User: The target is a phosphoribosyltransferase domain-containing protein from a Candidatus Pacearchaeota archaeon.

Target sequence: MDFPEEFIRRGQFKLHSGDLSNKLYDVNSMLTNEQWFDFIKVGIPLGDYTYVGIATAGAIIASHFKPYAMVKDKELKGEVLGRYVLIDDVCTTERSLRDAIKIIGRLPEHIFVVVDRRTSKDLGINALFEV

Starting nanobody, numbered sequentially: QVQLQESGGGLVQAGGSLRLSCAASRSISYFAIMNWYRQPPGMQRELVATIYISNFKDYADSVKGRFTISRDRARNTVYLQMNSLKPEDTGVYYCNALEFSPSGSGGQEYWGQGTQVTVSS

This is the structural model for those sequences.
Amino acid sequence: MDFPEEFIRRGQFKLHSGDLSNKLYDVNSMLTNEQWFDFIKVGIPLGDYTYVGIATAGAIIASHFKPYAMVKDKELKGEVLGRYVLIDDVCTTERSLRDAIKIIGRLPEHIFVVVDRRTSKDLGINALFEV
Amino acid sequence: QVQLQESGGGLVQAGGSLRLSCAASRSISYFAIMNWYRQPPGMQRELVATIYISNFKDYADSVKGRFTISRDRARNTVYLQMNSLKPEDTGVYYCNALEFSPSGSGGQEYWGQGTQVTVSS
Repeated sequence: MDFPEEFIRRGQFKLHSGDLSNKLYDVNSMLTNEQWFDFIKVGIPLGDYTYVGIATAGAIIASHFKPYAMVKDKELKGEVLGRYVLIDDVCTTERSLRDAIKIIGRLPEHIFVVVDRRTSKDLGINALFEV
Repeated sequence: QVQLQESGGGLVQAGGSLRLSCAASRSISYFAIMNWYRQPPGMQRELVATIYISNFKDYADSVKGRFTISRDRARNTVYLQMNSLKPEDTGVYYCNALEFSPSGSGGQEYWGQGTQVTVSS
């Protein structure tokens, strides 16, 4: 299944990485749709994990799983007990993921993103869509 | 209508390896979850391995470290690599897929017909 066209924003965009792109993958809008949000949740492994989301979209997704924690503004909110799953919306450069791992102080058992648009893949990431 | 066809079963001695394949008649990108189940002789069917559309993988405790699930989207095929086989792994292995549609349709579940795996002592 390809990323749904209705959530692709086309134009000229500067990504968080600083790179230019003609596409944005609007995961935030996707999360306002119940069926698409349910589909995203199916891609996340259930188990004895803390679910840690990177603000904003990653945290919204993770908050539907318990126990839950959030990384926002380079600060961990909540507790990360035992193994954890790190959740974000779109990954381009892995910077947000690496920053979160450093803040938490240990590696996650799994990393989940909605969209993987990486050009350099150093971390093992589970992605719902690869573009 | 989706068809799943398993292959790669057979007779193998304990300690050996087999690779099962599950070929789908349409793109496996339609399936949020694909599973391998097995039914040992005289027993209930049990879940062996799962692969999510996100590429997350999960395994029954009894096979963890010995079995690996994988997929090839270009060939519309899911694999189960089975290493260090034991007589307890004997059974009929079934491929299973769960279609999950964001458009609100209920998930459709599909089963293959199974492939026999026999592990001799």

All structures and binding outcomes here are model predictions rather than measurements. What does p.Ala32Val in the nanobody's CDR1 do?

Advisor: Computed binding goes up, making this variant the baseline. The starting nanobody has no reliable placement, whereas Val32 settles against Phe39 and Val42 on a target helix. Its two extra methyl groups probably give that hydrophobic patch more to grip.

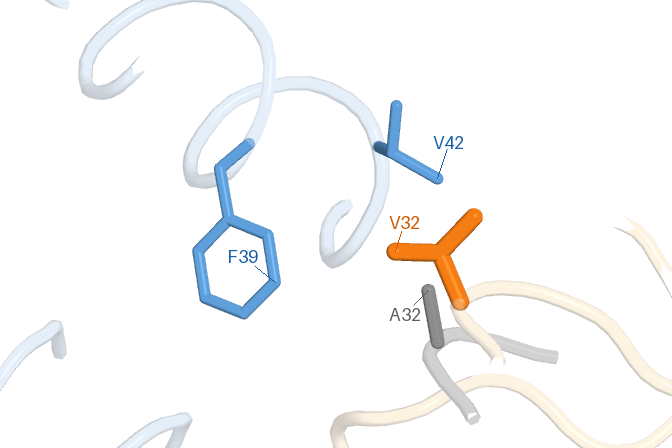
The site of p.Ala32Val, with the old side chain gray, the new one orange and target Phe39 and Val42 blue. Here and below, any dashes link polar atoms that lie close in one sampled model; a bond that most other predictions lack is treated as absent in the text.

User: What about p.Phe56Asn in CDR2 with p.Phe100Trp in CDR3?

Advisor: Computed binding drops sharply, and the model cannot place the nanobody with confidence. In the baseline, Phe56 touches target Gly43, Pro45, His110 and Asn126, and Phe100 meets target Gln35, Asp38 and Phe39. Losing one ring or enlarging the other could be responsible.

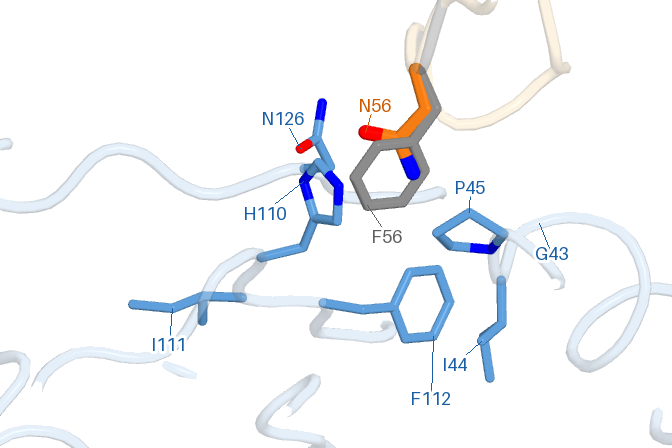
The p.Phe56Asn site, overlaid on the earlier pose, near target Pro45, His110 and Asn126.

User: And p.Phe100Tyr with p.Ser103Tyr, both in CDR3?

Advisor: Computed binding goes up substantially, and both join the baseline. Tyr100 keeps contact with target Asp38 and Phe39 while adding a hydrogen bond to the target's Gln35 backbone. Where Ser103 only grazed target Trp36, Tyr103 rests against it and hydrogen-bonds to target Glu6. Tyrosine offers both a ring and a hydroxyl, which seems to suit this mixed surface, though the pair shares the credit.

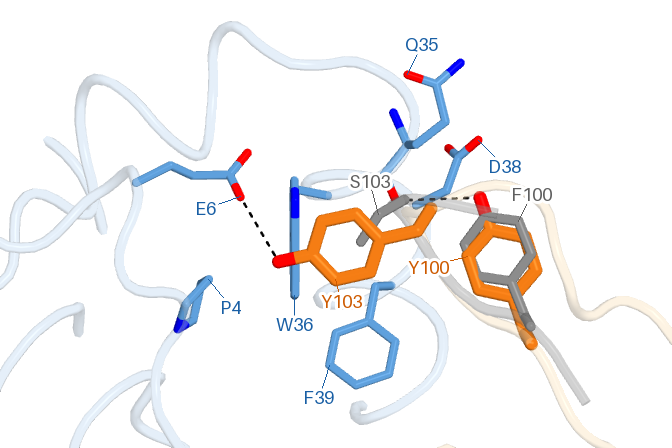
Mutations p.Phe100Tyr and p.Ser103Tyr beside target Glu6, Gln35, Trp36 and Phe39.

User: How does p.Ser54Asn in CDR2 fare?

Advisor: Computed binding goes down. Both residues touch target Gly43 and Phe112 and hydrogen-bond to the Gly43 backbone. Asn54 also reaches target Asn126, but loses serine's backbone-to-backbone hydrogen bond with target Ala127. The larger side chain may hold the two backbones apart.

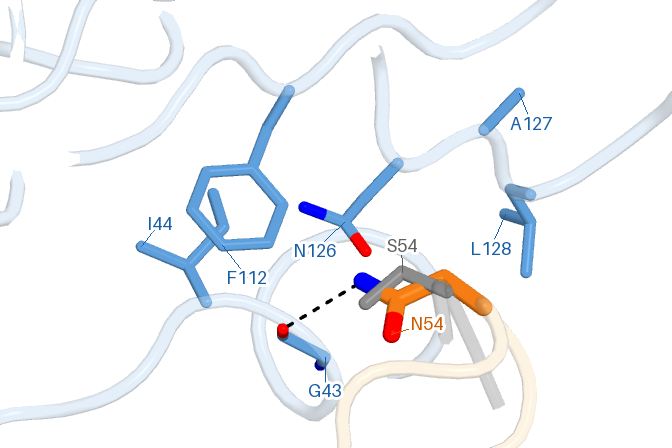
Mutation p.Ser54Asn among target Gly43, Phe112, Asn126 and Ala127.

User: What happens with p.Phe56Val in CDR2 plus p.Pro102Lys in CDR3?

Advisor: There is a steep fall in computed binding, and no dependable pose. Phe56 lay against target Pro45 and His110, and Pro102 against target Gln35, Trp36 and Phe39. Valine has less reach, and lysine puts a flexible, charged chain beside aromatic rings, so either could hurt.

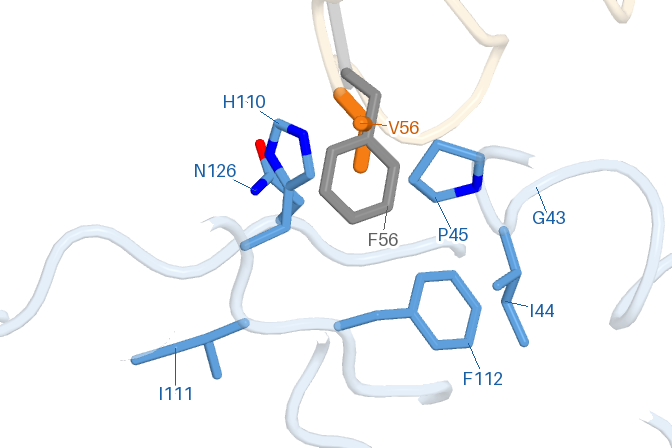
The p.Phe56Val site near target Pro45 and His110.

User: And p.Tyr30Asn in CDR1 with p.Tyr52Phe in CDR2?

Advisor: Computed binding goes down a long way. Tyr30 leaned on target Met1 and Phe39, but Asn30 merely brushes Met1. Phe52 retains tyrosine's contact with target Pro45. That points toward the lost ring at nanobody position 30, without isolating it.

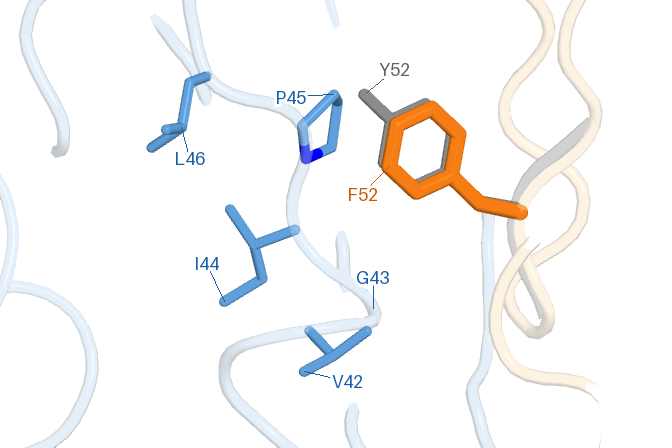
The p.Tyr52Phe site beside target Pro45.

User: What if p.Tyr30Val is paired with p.Ser54Thr?

Advisor: This sends computed binding far down. Val30 loses target Met1 and Phe39 and finds no lasting partner, suggesting that being hydrophobic is not enough without reach. Thr54 keeps the hydrogen bond to target Gly43 and now touches target Leu128, but its backbone bonds to target Asn126 instead of Ala127. Both mutations may contribute.

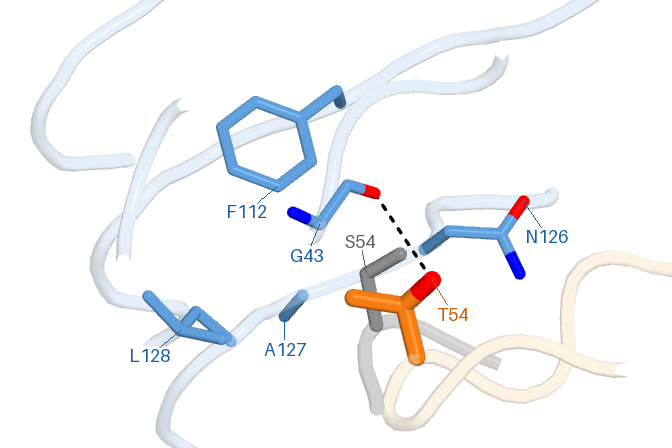
Mutation p.Ser54Thr among target Gly43, Asn126, Ala127 and Leu128.

User: How about p.Ser54Asp and p.Asn55Asp in CDR2?

Advisor: Computed binding falls heavily, and the placement becomes uncertain. Ser54 hydrogen-bonded to target Gly43 and Ala127, while Asn55 only skimmed target Asn126. Adjacent negative charges may be poorly tolerated near backbone carbonyls and the target's hydrophobic Phe112.

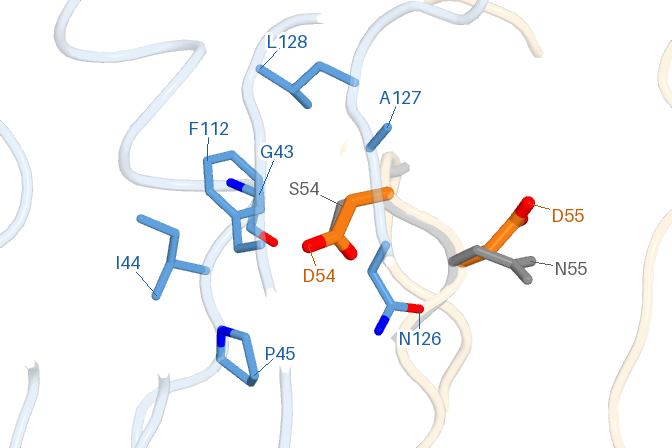
Mutations p.Ser54Asp and p.Asn55Asp, overlaid on the earlier pose, near target Gly43, Phe112 and Asn126.

User: And p.Tyr52His with p.Ser54Trp?

Advisor: The result is a large drop in computed binding. His52 still meets target Pro45. Trp54 spreads across much more of the target, including Ile40, Val113 and Leu128, yet both of serine's hydrogen bonds vanish, as does the one from nanobody Tyr100 to target Gln35. The bulky ring may shift the whole nanobody, though histidine's share is unknown.

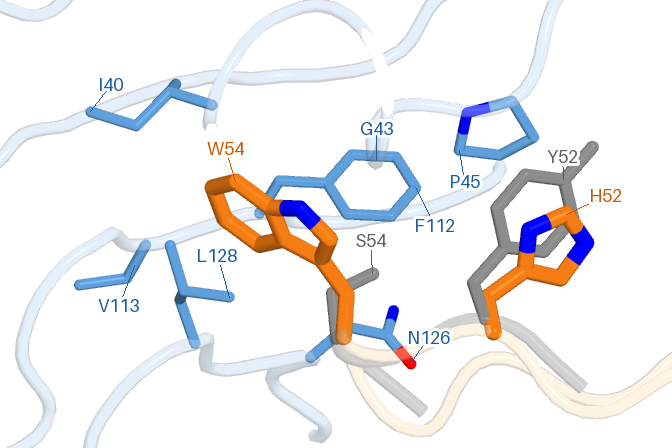
Mutations p.Tyr52His and p.Ser54Trp near target Ile40, Gly43, Pro45 and Phe112.

User: What do p.Ile53Thr and p.Phe56Trp in CDR2 do?

Advisor: Computed binding goes down. Thr53 gives up isoleucine's contacts with target Met1 and Phe39 and touches target Leu128 instead, while nanobody Ser29 picks up Met1. Trp56 keeps target Pro45 and His110, hydrogen-bonds to the latter and reaches target Tyr49 and Val85. The hydrophobic contact lost at position 53 may outweigh these additions.

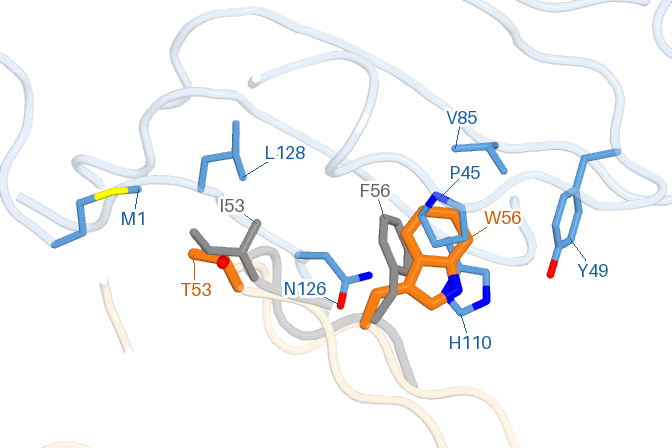
Mutations p.Ile53Thr and p.Phe56Trp with target Met1, Pro45, His110 and Leu128.

User: What about p.Tyr103Phe alone?

Advisor: Down goes computed binding, by a wide margin. Phe103 still rests on target Trp36, but the contact and hydrogen bond with target Glu6 are gone. Only a hydroxyl has been removed, so its pairing with that carboxylate appears important.

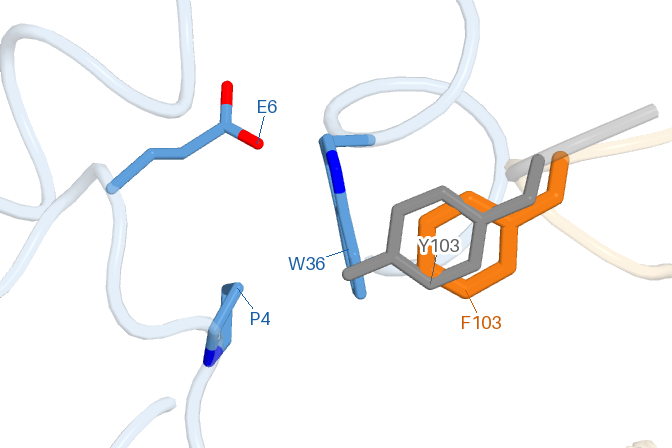
Mutation p.Tyr103Phe beside target Glu6 and Trp36.

User: And p.Phe56Trp together with p.Tyr103Met?

Advisor: Computed binding declines. Trp56 again extends to target Tyr49 and Val85 and hydrogen-bonds to target His110, and its backbone bonds to target Asn126. Met103 holds on to target Trp36 but loses Glu6, a plausible cause of the decline.

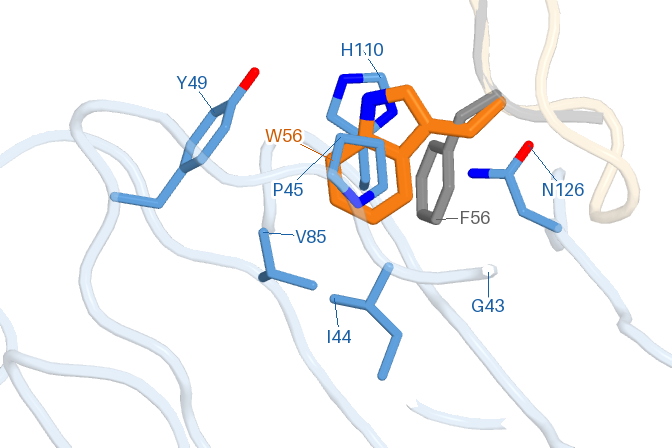
Mutation p.Phe56Trp among target Pro45, Tyr49, Val85 and His110.

User: What does p.Tyr103Met do by itself?

Advisor: Computed binding goes down here too, so the extra contacts of Trp56 brought no evident rescue. Like phenylalanine, methionine touches target Trp36 but cannot donate a hydrogen bond to target Glu6. The contacts do not explain why it costs less than phenylalanine.

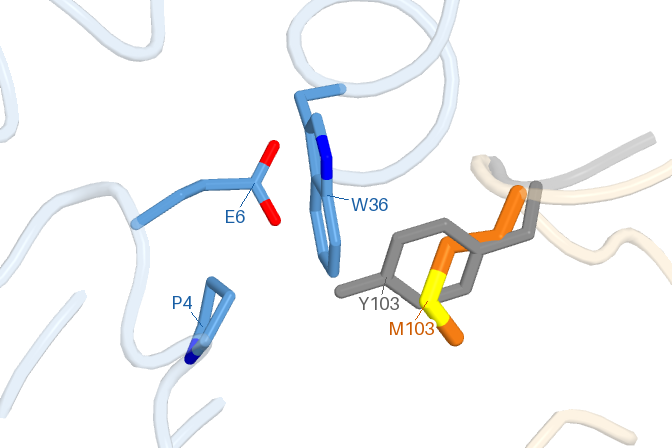
Mutation p.Tyr103Met beside target Glu6 and Trp36.

User: How does p.Ser29Phe in CDR1 turn out?

Advisor: It lowers computed binding. Phe29 makes fuller contact with target Met1 than serine's glancing one, and the backbone of nanobody Ser54 gains a hydrogen bond to target Asn126. These gains leave the decline unexplained.

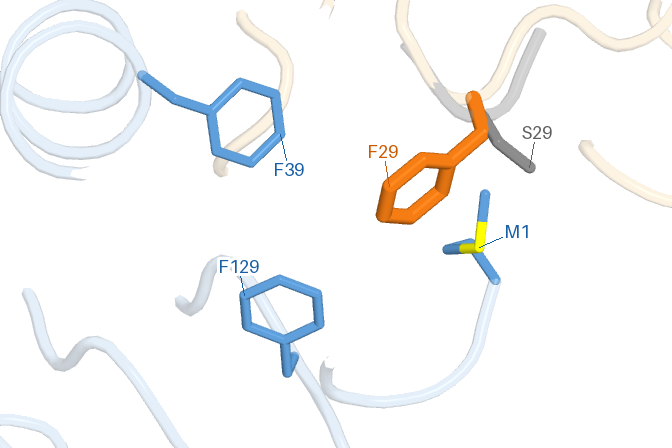
Mutation p.Ser29Phe near target Met1, Phe39 and Phe129.

User: And p.Tyr52Lys in CDR2?

Advisor: Computed binding goes up, and Lys52 is carried into the baseline. Tyrosine simply lay against target Pro45. Lysine instead runs past target Gly43 and hydrogen-bonds to the backbone of target Val42 and Ile44. This is where the helix ends, and the exposed carbonyls of a helix end are likely good partners for a positive amine.

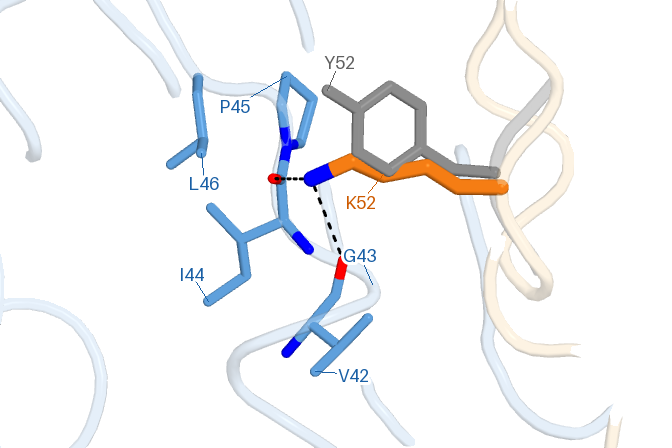
Mutation p.Tyr52Lys with target Val42, Gly43, Ile44 and Pro45.

User: What about p.Ser29Asp?

Advisor: Computed binding stays about level, so the baseline keeps serine. Asp29 sits more fully against target Met1, but as with phenylalanine, closer contact there brings no predicted benefit.

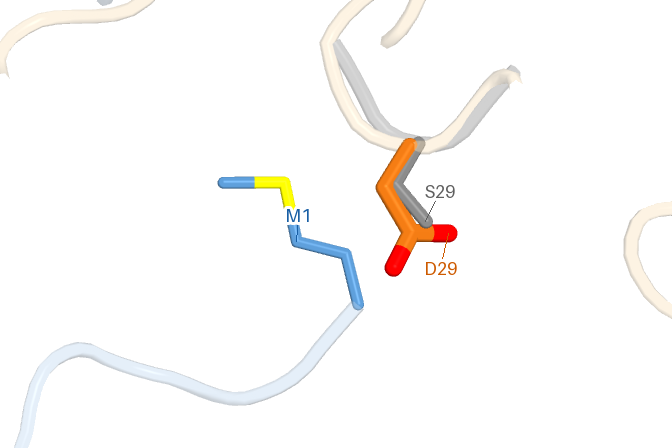
Mutation p.Ser29Asp beside target Met1.

User: And p.Tyr30Phe?

Advisor: Computed binding is essentially unchanged, and Tyr30 stays. Both rings contact target Met1 and Phe39, so the hydroxyl seems dispensable here, unlike that of nanobody Tyr103.

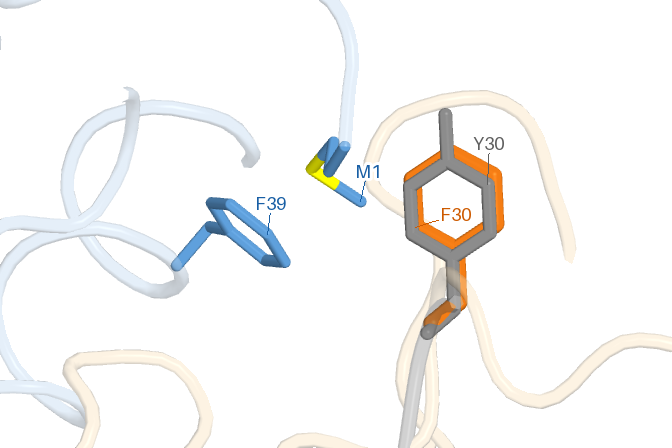
Mutation p.Tyr30Phe against target Met1 and Phe39.

User: What happens with p.Ser54Leu?

Advisor: Computed binding goes down sharply. Leu54 adds contact with target Leu128 but loses the hydrogen bonds to target Gly43 and Ala127. Nanobody Tyr30 gains target Trp36, while Ile33 loses target Val42, and Lys52 loses its bond to Val42 and its contact with Gly43. Leucine apparently disturbs the surrounding fit. Every replacement for serine that yields a pose loses the Ala127 bond, suggesting a tight space.

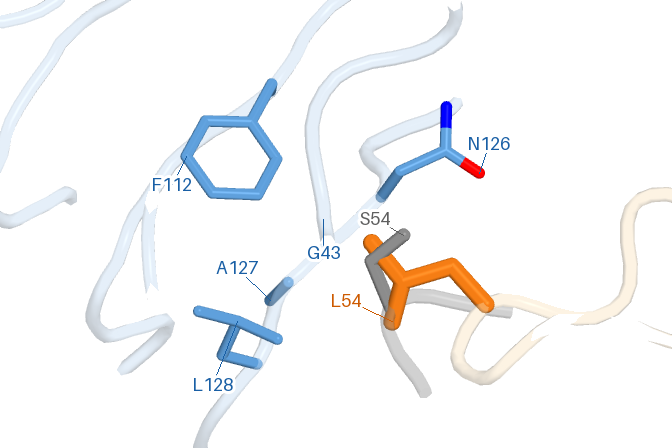
Mutation p.Ser54Leu among target Gly43, Phe112, Ala127 and Leu128.

User: Which design is best overall?

Advisor: It is the baseline carrying p.Ala32Val, p.Tyr52Lys, p.Phe100Tyr and p.Ser103Tyr. Its computed binding is far above the start's, and its interface is confidently predicted.

Final sequence: QVQLQESGGGLVQAGGSLRLSCAASRSISYFVIMNWYRQPPGMQRELVATIKISNFKDYADSVKGRFTISRDRARNTVYLQMNSLKPEDTGVYYCNALEYSPYGSGGQEYWGQGTQVTVSS

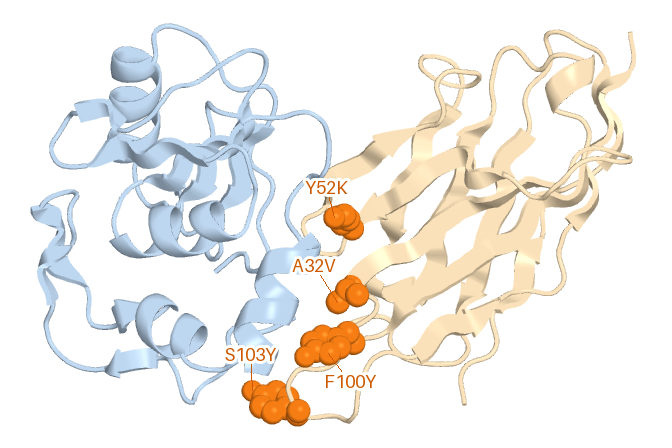
The final complex, with the target pale blue, the nanobody pale orange and the side chains that differ from the start as orange spheres.

User: What does this target want from a binder?

Advisor: The predictions favor hydrophobic cover for the target's Phe39, Val42 and nearby Met1, supplied by an aromatic ring at nanobody position 30, Val32, Ile33 and Ile53. Nanobody Pro102 sits by target Trp36 and Phe39, and Phe56 by target Pro45 and His110. Support for keeping the residues at 30, 53, 56 and 102 comes from paired mutations, so it is less certain.

They also favor well-placed hydrogen bonds: nanobody Lys52 to the backbone at the target's helix end, a small Ser54 linking target Gly43 and Ala127, Tyr100 to the target's Gln35 backbone, and Tyr103 to target Glu6.

They disfavor larger side chains at nanobody position 54, losing the hydroxyl at 103, a bulky ring at 29, and probably shrinking the rings at 30 and 56. Extra contact that costs an existing hydrogen bond is generally a poor trade for predicted binding here.